# Designing a minibinder against a colicin D immunity protein domain

## The starting design

The target is a colicin D immunity protein domain-containing protein from Nocardiaceae, and the sequence used may be a single domain of it. The binder is a helical miniprotein of 94 residues.

Target sequence: MTKHQISVEAMLSQYRELIEAFVQEEISADDFETNFIRIFTNDKSQMPGSEFIILENLFFDVGDYVSDPVLRDSPEDLSGEQLRERAAVTYSKLFGLE

Starting binder sequence: MEEEEEEEERKEEREEAKEKRRRAIQRYLDMLLNILDELEEAAPHNPEKLEEIEDLEELIEEAKARGGDKKEMRFLRRQVFEVYFEVKERKEEE

Predicted starting complex, target first:
Amino acid sequence: MTKHQISVEAMLSQYRELIEAFVQEEISADDFETNFIRIFTNDKSQMPGSEFIILENLFFDVGDYVSDPVLRDSPEDLSGEQLRERAAVTYSKLFGLE
Amino acid sequence: MEEEEEEEERKEEREEAKEKRRRAIQRYLDMLLNILDELEEAAPHNPEKLEEIEDLEELIEEAKARGGDKKEMRFLRRQVFEVYFEVKERKEEE
Repeated sequence: MTKHQISVEAMLSQYRELIEAFVQEEISADDFETNFIRIFTNDKSQMPGSEFIILENLFFDVGDYVSDPVLRDSPEDLSGEQLRERAAVTYSKLFGLE
Repeated sequence: MEEEEEEEERKEEREEAKEKRRRAIQRYLDMLLNILDELEEAAPHNPEKLEEIEDLEELIEEAKARGGDKKEMRFLRRQVFEVYFEVKERKEEE
């Protein structure tokens, strides 16, 4: 295993439990949003590469999440269930061969 | 009267949601700036790279002022990552 791969795995370890908990409905979309943004924007172990880009895409999906359906005023806005679907795809891409 | 209070409350909630998105975008762009600051420390004797880093910092600050959009943010991140690998690769060879 290369130094790069070890560093990528260290980065990913910060997200695995959070994303898994959300996909499995153990935490709410609001809780996931808060925690994911906090980790992603303060992550000092970030490793440039395709794994980061996969996390970045989920970060942008989190940015599109709107908790209250009355507040959704754009076709790009995501419901909590749509965000969970995006998180499940992310989990599969990062951890699904495990 | 209750309808007016509910409508006003919904307007306040819309503004709070927009502000939350703006703050998250600002934090993301600040994260890119922090990466560039680290790279400046790692490449003190490479004026070409320092100039490239400074140009990227200016572009990121301009994106922050505009509120950022996804396409621009992906572009800036790609540029930051290219500099990151160039600096780290050279440092490992030394």

All structures and binding outcomes here come from computed models, not from measurement.

The binder lays helices 1 and 3 against a largely helical face of the target. At the center, binder Tyr28 rests against target Phe40, Glu56 and Phe59, while helix 3 covers target Pro48, Phe52, Ile53 and Phe60. Lysines and arginines of the binder pair with target Glu33, Glu56, Asp64 and Asp77. Each variant below is made from the best design so far.

## p.Glu13Lys

Binder Glu13, in helix 1, lies against target Leu71 and near the like charge of Asp68. If p.Glu13Lys is introduced, the predicted verdict for binding is little change. Lys13 only grazes both residues. Reversing the charge brings no salt bridge, and the starting design stays in place.

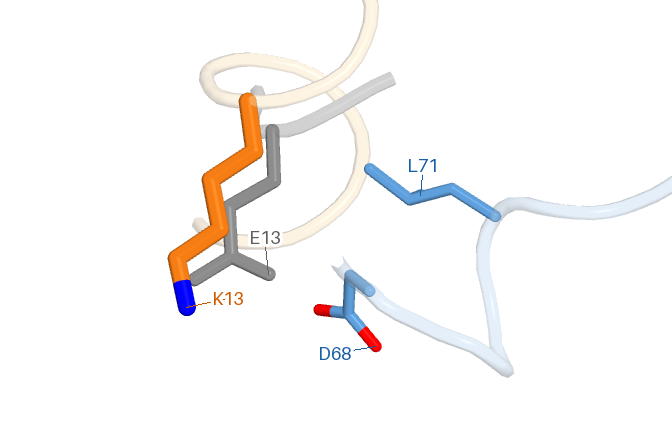
The p.Glu13Lys substitution beside target Asp68 and Leu71, with the old side chain gray, the new one orange and target residues blue. Dashes in these pictures mark polar contacts in a single prediction; the text counts only contacts that most of the models share.

## p.Arg14Ile

Binder Arg14, next along the helix, also leans on target Leu71. With p.Arg14Ile applied, binding is presumably maintained. Ile14 keeps that contact, so a branched hydrocarbon seems to serve about as well as the arginine's aliphatic stem. The substitution is not kept.

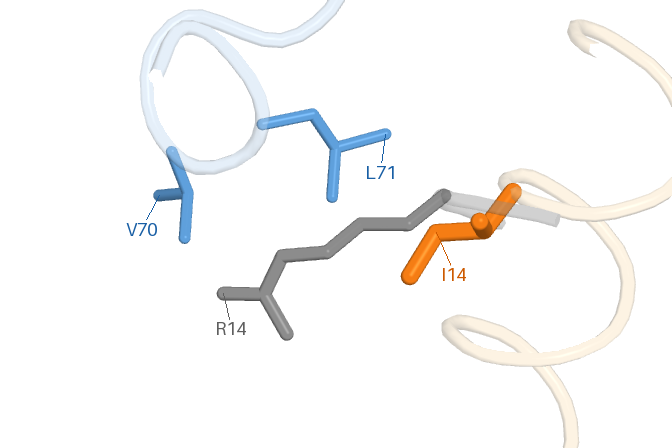
The p.Arg14Ile substitution with target Val70 and Leu71.

## p.Glu13Phe

Here an aromatic ring replaces binder Glu13, the neighbor of target Asp68 and Leu71. In predicted standing, p.Glu13Phe roughly matches the best design so far. The ring merely brushes Leu71, probably burying too little surface to matter, and is not adopted.

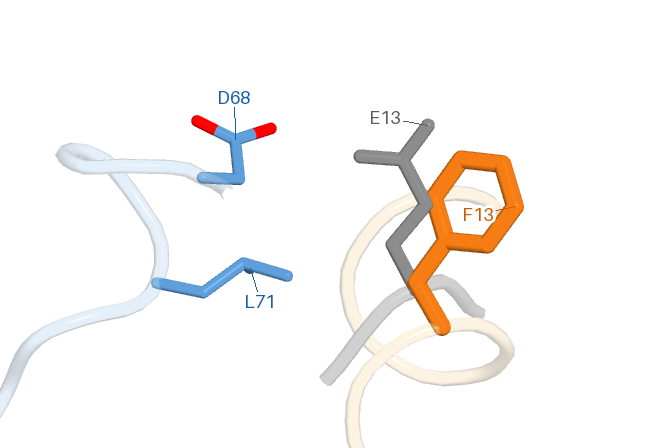
The p.Glu13Phe substitution with target Asp68 and Leu71.

## p.Arg74His

Binder Arg74, in helix 3, forms a salt bridge with target Glu56, hydrogen-bonds to Asn57 and lies against Phe60. Judged against the best design so far, the p.Arg74His variant's modelled hold is looser. Only the Phe60 contact survives. Histidine is shorter and mostly uncharged, which likely puts the polar partners out of reach. Arg74 stays.

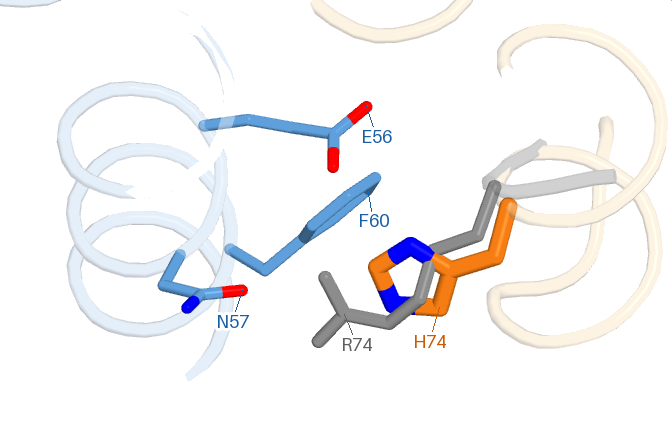
The p.Arg74His substitution with target Glu56, Asn57 and Phe60.

## p.Arg27Ile

Binder Arg27, in helix 1, rests on target Thr41. When p.Arg27Ile is applied, binding is expected to weaken. Ile27 touches Thr41 and Phe59, but its neighbors rearrange. Binder Lys20 gains backbone hydrogen bonds to target Val62 and Tyr65, while Arg21 loses its bond to target Gly63. Binder Ala24 and Tyr28 part from target Ile37 and Phe59, respectively. The branched side chain may disturb how the helix sits, and it is dropped.

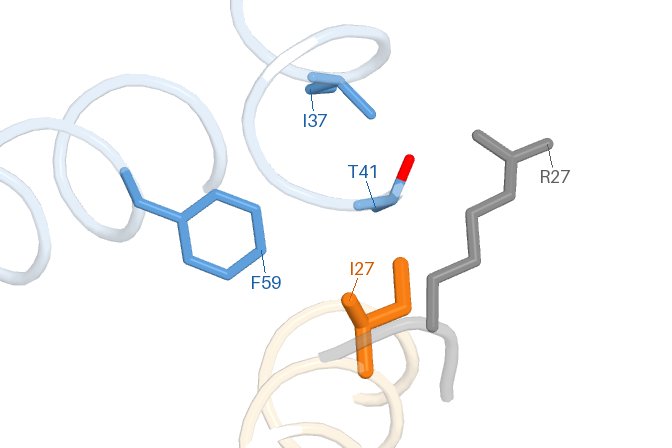
The p.Arg27Ile substitution with target Ile37, Thr41 and Phe59.

## p.Lys70Trp/p.Tyr84Asn/p.Phe85Tyr

In helix 3, binder Lys70 touches target Phe60 and pairs with Asp64, while Tyr84 and Phe85 sit against target Pro48. Set against the best design so far, this variant is predicted to bind far more weakly. No reliable pose emerges, and the set is discarded. Disturbing both ends of the helix's contact surface may be too much, but no single substitution can be blamed.

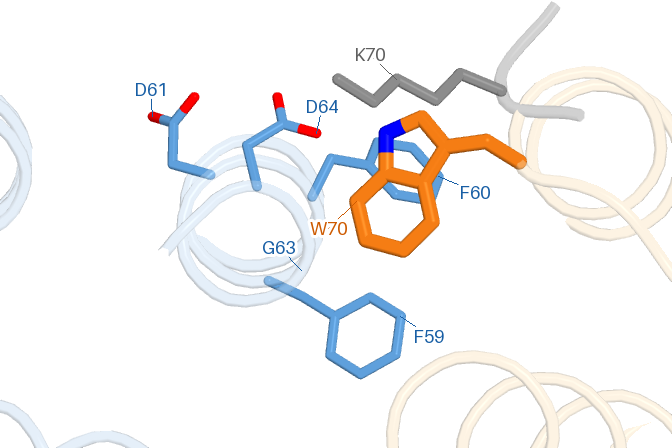
The p.Lys70Trp substitution, laid onto the earlier design's pose, with target Phe59, Phe60, Asp61, Gly63 and Asp64.

## p.Asn34Gly

Binder Asn34, in helix 1, makes no lasting contact with the target. If p.Asn34Gly is introduced, the computed verdict is improvement. Gly34 makes no lasting contact either, although binder Arg27 gains a hydrogen bond to target Thr41. Glycine usually destabilizes helices, and the contacts do not clearly explain the gain. This variant becomes the best design so far.

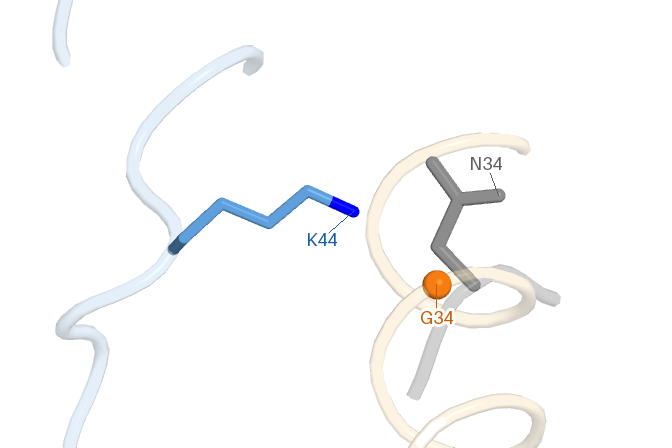
The p.Asn34Gly substitution with target Lys44.

## p.Glu13Ile

Binder Glu13 still sits by target Asp68 and Leu71. With p.Glu13Ile applied, binding presumably stays about level. Ile13 lies against Leu71 and removes the like-charge pairing, while the bond from binder Arg27 to target Thr41 disappears. Position 13 appears tolerant of quite different side chains, and Glu13 remains.

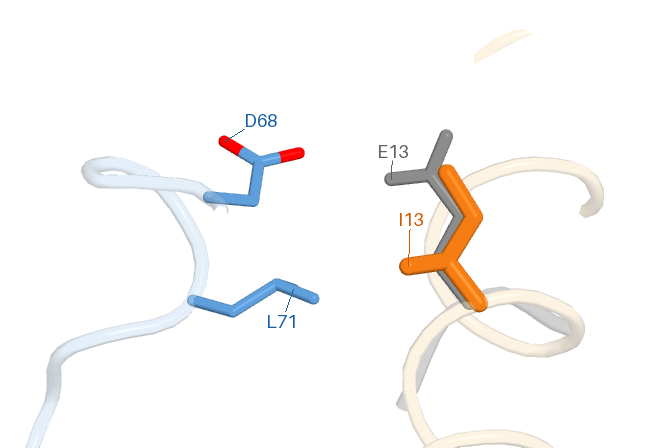
The p.Glu13Ile substitution with target Asp68 and Leu71.

## p.Arg77Lys

Binder Arg77, in helix 3, stretches across target Phe52, Ile53 and Glu56 and forms a salt bridge with Glu56. The p.Arg77Lys variant is predicted to underperform the best design so far by a wide margin. Lys77 keeps the salt bridge and the Phe52 contact, but loses the packing against Ile53 and Glu56. Charge alone seems insufficient: arginine's broad, flat guanidinium group probably fills this site better. Arg77 is retained.

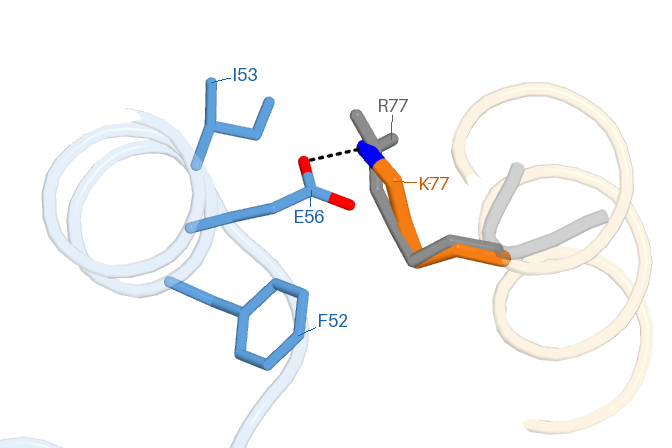
The p.Arg77Lys substitution with target Phe52, Ile53 and Glu56.

## p.Tyr28Trp

Binder Tyr28 nestles among target Phe40, Glu56 and Phe59, hydrogen-bonding to Glu56. Judged against the best design so far, the p.Tyr28Trp variant's predicted hold is much looser. Trp28 touches the same residues without the hydrogen bond. Either that loss or the larger ring could be responsible, and this variant cannot separate them. It is set aside.

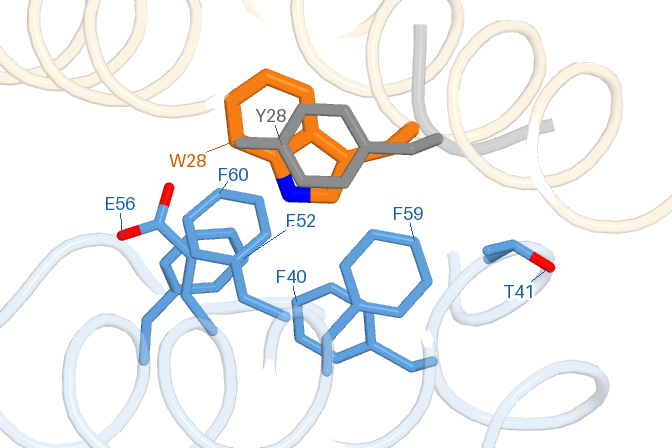
The p.Tyr28Trp substitution with target Phe40, Thr41, Phe52, Glu56, Phe59 and Phe60.

## p.Arg14Glu/p.Lys20His/p.Arg77Glu

In the current model, binder Arg14, Lys20 and Arg77 form salt bridges with target Asp73, Glu33 and Glu56, respectively. When these substitutions are applied, binding is expected to weaken sharply. The model finds no dependable placement. Putting carboxylates opposite an acidic surface plausibly causes repulsion, though the individual effects are unresolved. None is kept.

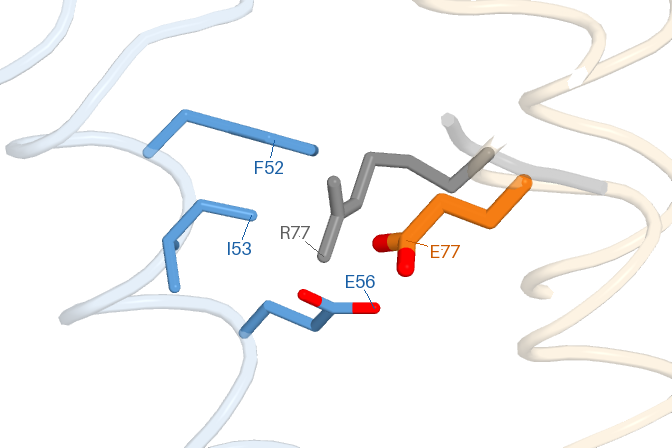
The p.Arg77Glu substitution with target Phe52, Ile53 and Glu56.

## p.Glu13Gly/p.Lys20Ala/p.Tyr28Phe

Binder Glu13 borders target Asp68 and Leu71, Lys20 pairs with target Glu33, and Tyr28 donates its hydrogen bond to target Glu56. Set against the best design so far, this variant's computed binding is inferior. Gly13 and Ala20 make no persistent contact, while Phe28 keeps the ring's packing but lacks the hydroxyl. The lost salt bridge or hydrogen bond could each contribute, and the set is not carried forward.

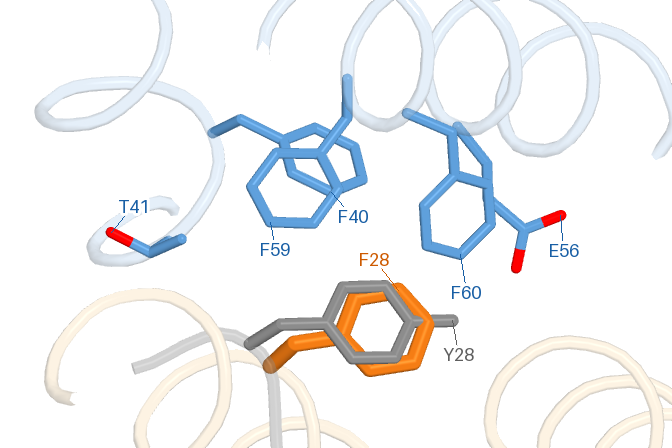
The p.Tyr28Phe substitution with target Phe40, Thr41, Glu56, Phe59 and Phe60.

## p.Arg21Gln/p.Arg27Tyr/p.Phe85Lys

Binder Arg21 hydrogen-bonds to the backbone of target Gly63, Arg27 bonds to Thr41, and Phe85 covers Pro48. If this set is introduced, the predicted verdict is severe impairment. Gln21 and Lys85 lose hold of the target, and Tyr27 only skims Ile37 and Thr41. The binder shifts, breaking the salt bridges of its Arg14 and Lys20. Several anchors probably fail together, so the set is rejected.

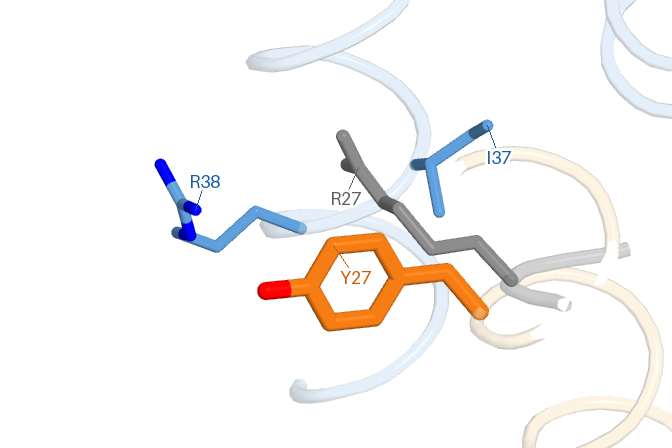
The p.Arg27Tyr substitution, with the old binder laid onto the new pose, beside target Ile37 and Arg38.

## p.Ala24Leu/p.Lys70Ser/p.Arg74Met

Binder Ala24 fits against target Ile37 and Phe59. Binder Lys70 and Arg74 both touch target Phe60, with Lys70 now bridging to Asp64 and Glu76, and Arg74 bonding to Asn57. With this set applied, binding is presumably much reduced. Leu24 keeps the alanine's partners and Met74 still meets Phe60, but Ser70 scarcely reaches it. The lost polar contacts are a plausible cause, as is crowding by leucine. The set is not kept.

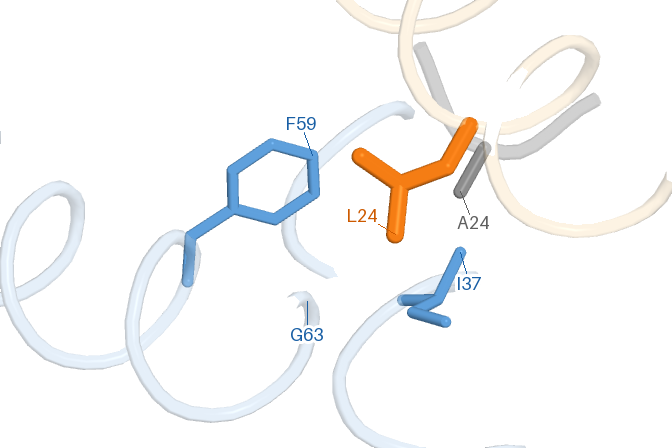
The p.Ala24Leu substitution with target Ile37, Phe59 and Gly63.

## p.Arg27Gln

Binder Arg27 both touches and hydrogen-bonds to target Thr41. In predicted standing, p.Arg27Gln is about even with the best design so far. Gln27 keeps the touch without the bond. Binder Ala24 loses its packing and Arg14 its salt bridge with target Asp73, apparently at little cost. Given the isoleucine result, a flexible polar side chain may matter more here than charge. Arg27 stays.

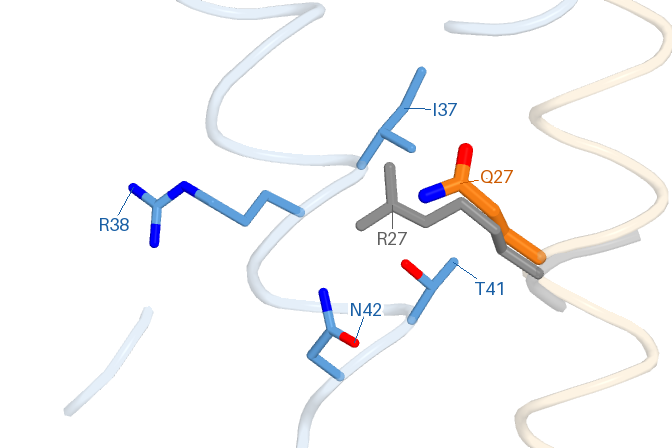
The p.Arg27Gln substitution with target Ile37, Arg38, Thr41 and Asn42.

## p.Ala17Val

Binder Ala17, in helix 1, has no consistent contact with the target. Judged against the best design so far, the p.Ala17Val variant's modelled hold is firmer. Val17 lightly touches target Val66 and Leu71. Binder Arg14 also settles against target Asp73, while Ala24 loses contact with Ile37. The extra methyl groups probably help fill a small hydrophobic gap. This variant becomes the best design so far.

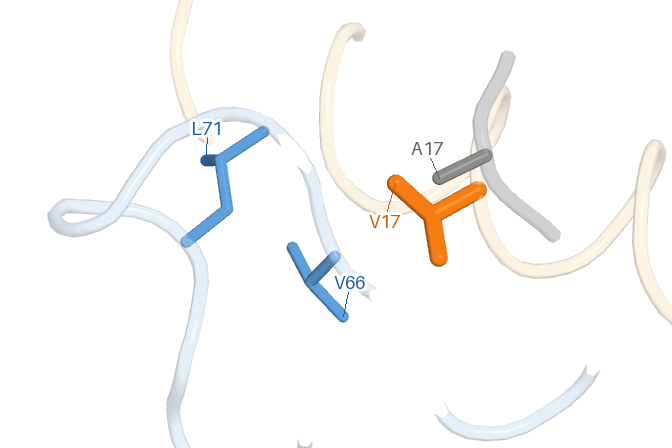
The p.Ala17Val substitution with target Val66 and Leu71.

## p.Glu13Gly/p.Tyr28Phe/p.Ile35His

Binder Glu13 lies by target Asp68 and Leu71. Binder Tyr28 now touches target Phe40, Glu56, Phe59 and Phe60 and still bonds to Glu56, while Ile35 has no regular partner. When this set is applied, binding is predicted to strengthen. Gly13 just brushes Leu71, Phe28 keeps the ring's packing, and His35 touches and hydrogen-bonds to target Gln46. Binder Met31 loses contact with target Phe52, and binder Phe81 with Gly49 and Ile53. All three substitutions are carried forward.

The earlier set containing Gly13 and Phe28 fared worse, but it also lacked Lys20, Val17 and His35. The new histidine bond is therefore a plausible contributor, though its effect is not isolated. Since the tyrosine hydroxyl is dispensable here, bulk becomes the likelier explanation for the tryptophan result.

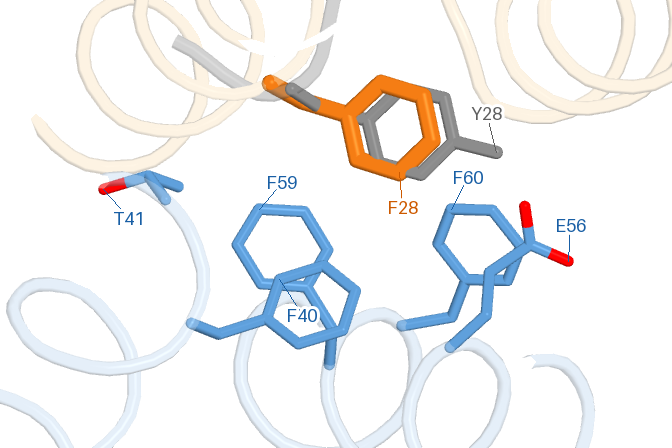
The p.Tyr28Phe substitution with target Phe40, Thr41, Glu56, Phe59 and Phe60.

## The final design

The best design overall carries p.Glu13Gly/p.Ala17Val/p.Tyr28Phe/p.Asn34Gly/p.Ile35His. It is predicted to bind far better than the starting design, and its interface is modelled with confidence.

Final binder sequence: MEEEEEEEERKEGREEVKEKRRRAIQRFLDMLLGHLDELEEAAPHNPEKLEEIEDLEELIEEAKARGGDKKEMRFLRRQVFEVYFEVKERKEEE

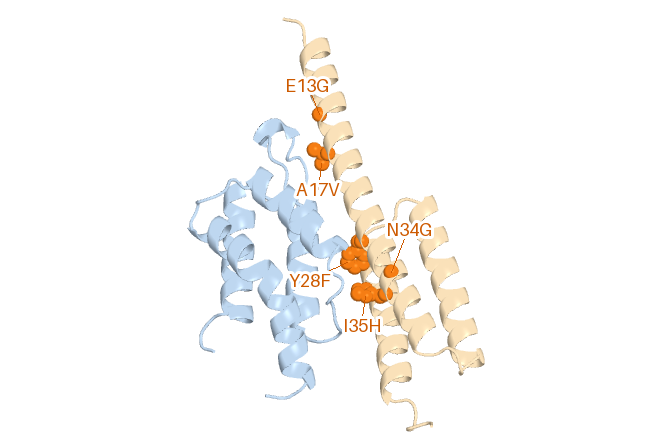
The whole final complex, with the target pale blue, the binder pale orange and side chains that differ from the start as orange spheres.

## What this target wants from a binder

The predictions favor a binder that covers the target's exposed phenylalanines and offers positive charge to the surrounding carboxylates. At the center, binder position 28 suits a single aromatic ring against target Phe40, Phe59 and Phe60. Position 77 favors arginine, which combines packing against target Phe52 and Ile53 with a salt bridge to Glu56. Arginine is also preferred over histidine at 74, although it retains only its Phe60 contact in the final model.

At the edges, the models favor valine at binder position 17 near target Val66, and a flexible polar residue at 27 beside Thr41. Glycine at 34 is favored for unclear reasons. The final design also pairs binder Lys20 with target Glu33, Arg21 with Asp77, Lys70 with Asp64 and His35 with Gln46. Binder Met31 lies against target Phe40, and the rings of Phe81, Tyr84 and Phe85 gather around target Pro48. None of these supporting residues is tested alone. Position 13 tolerates varied side chains, and 14 accepts isoleucine.

The predictions argue against tryptophan at 28, lysine at 77, isoleucine at 27, and removing or reversing several positive charges at once.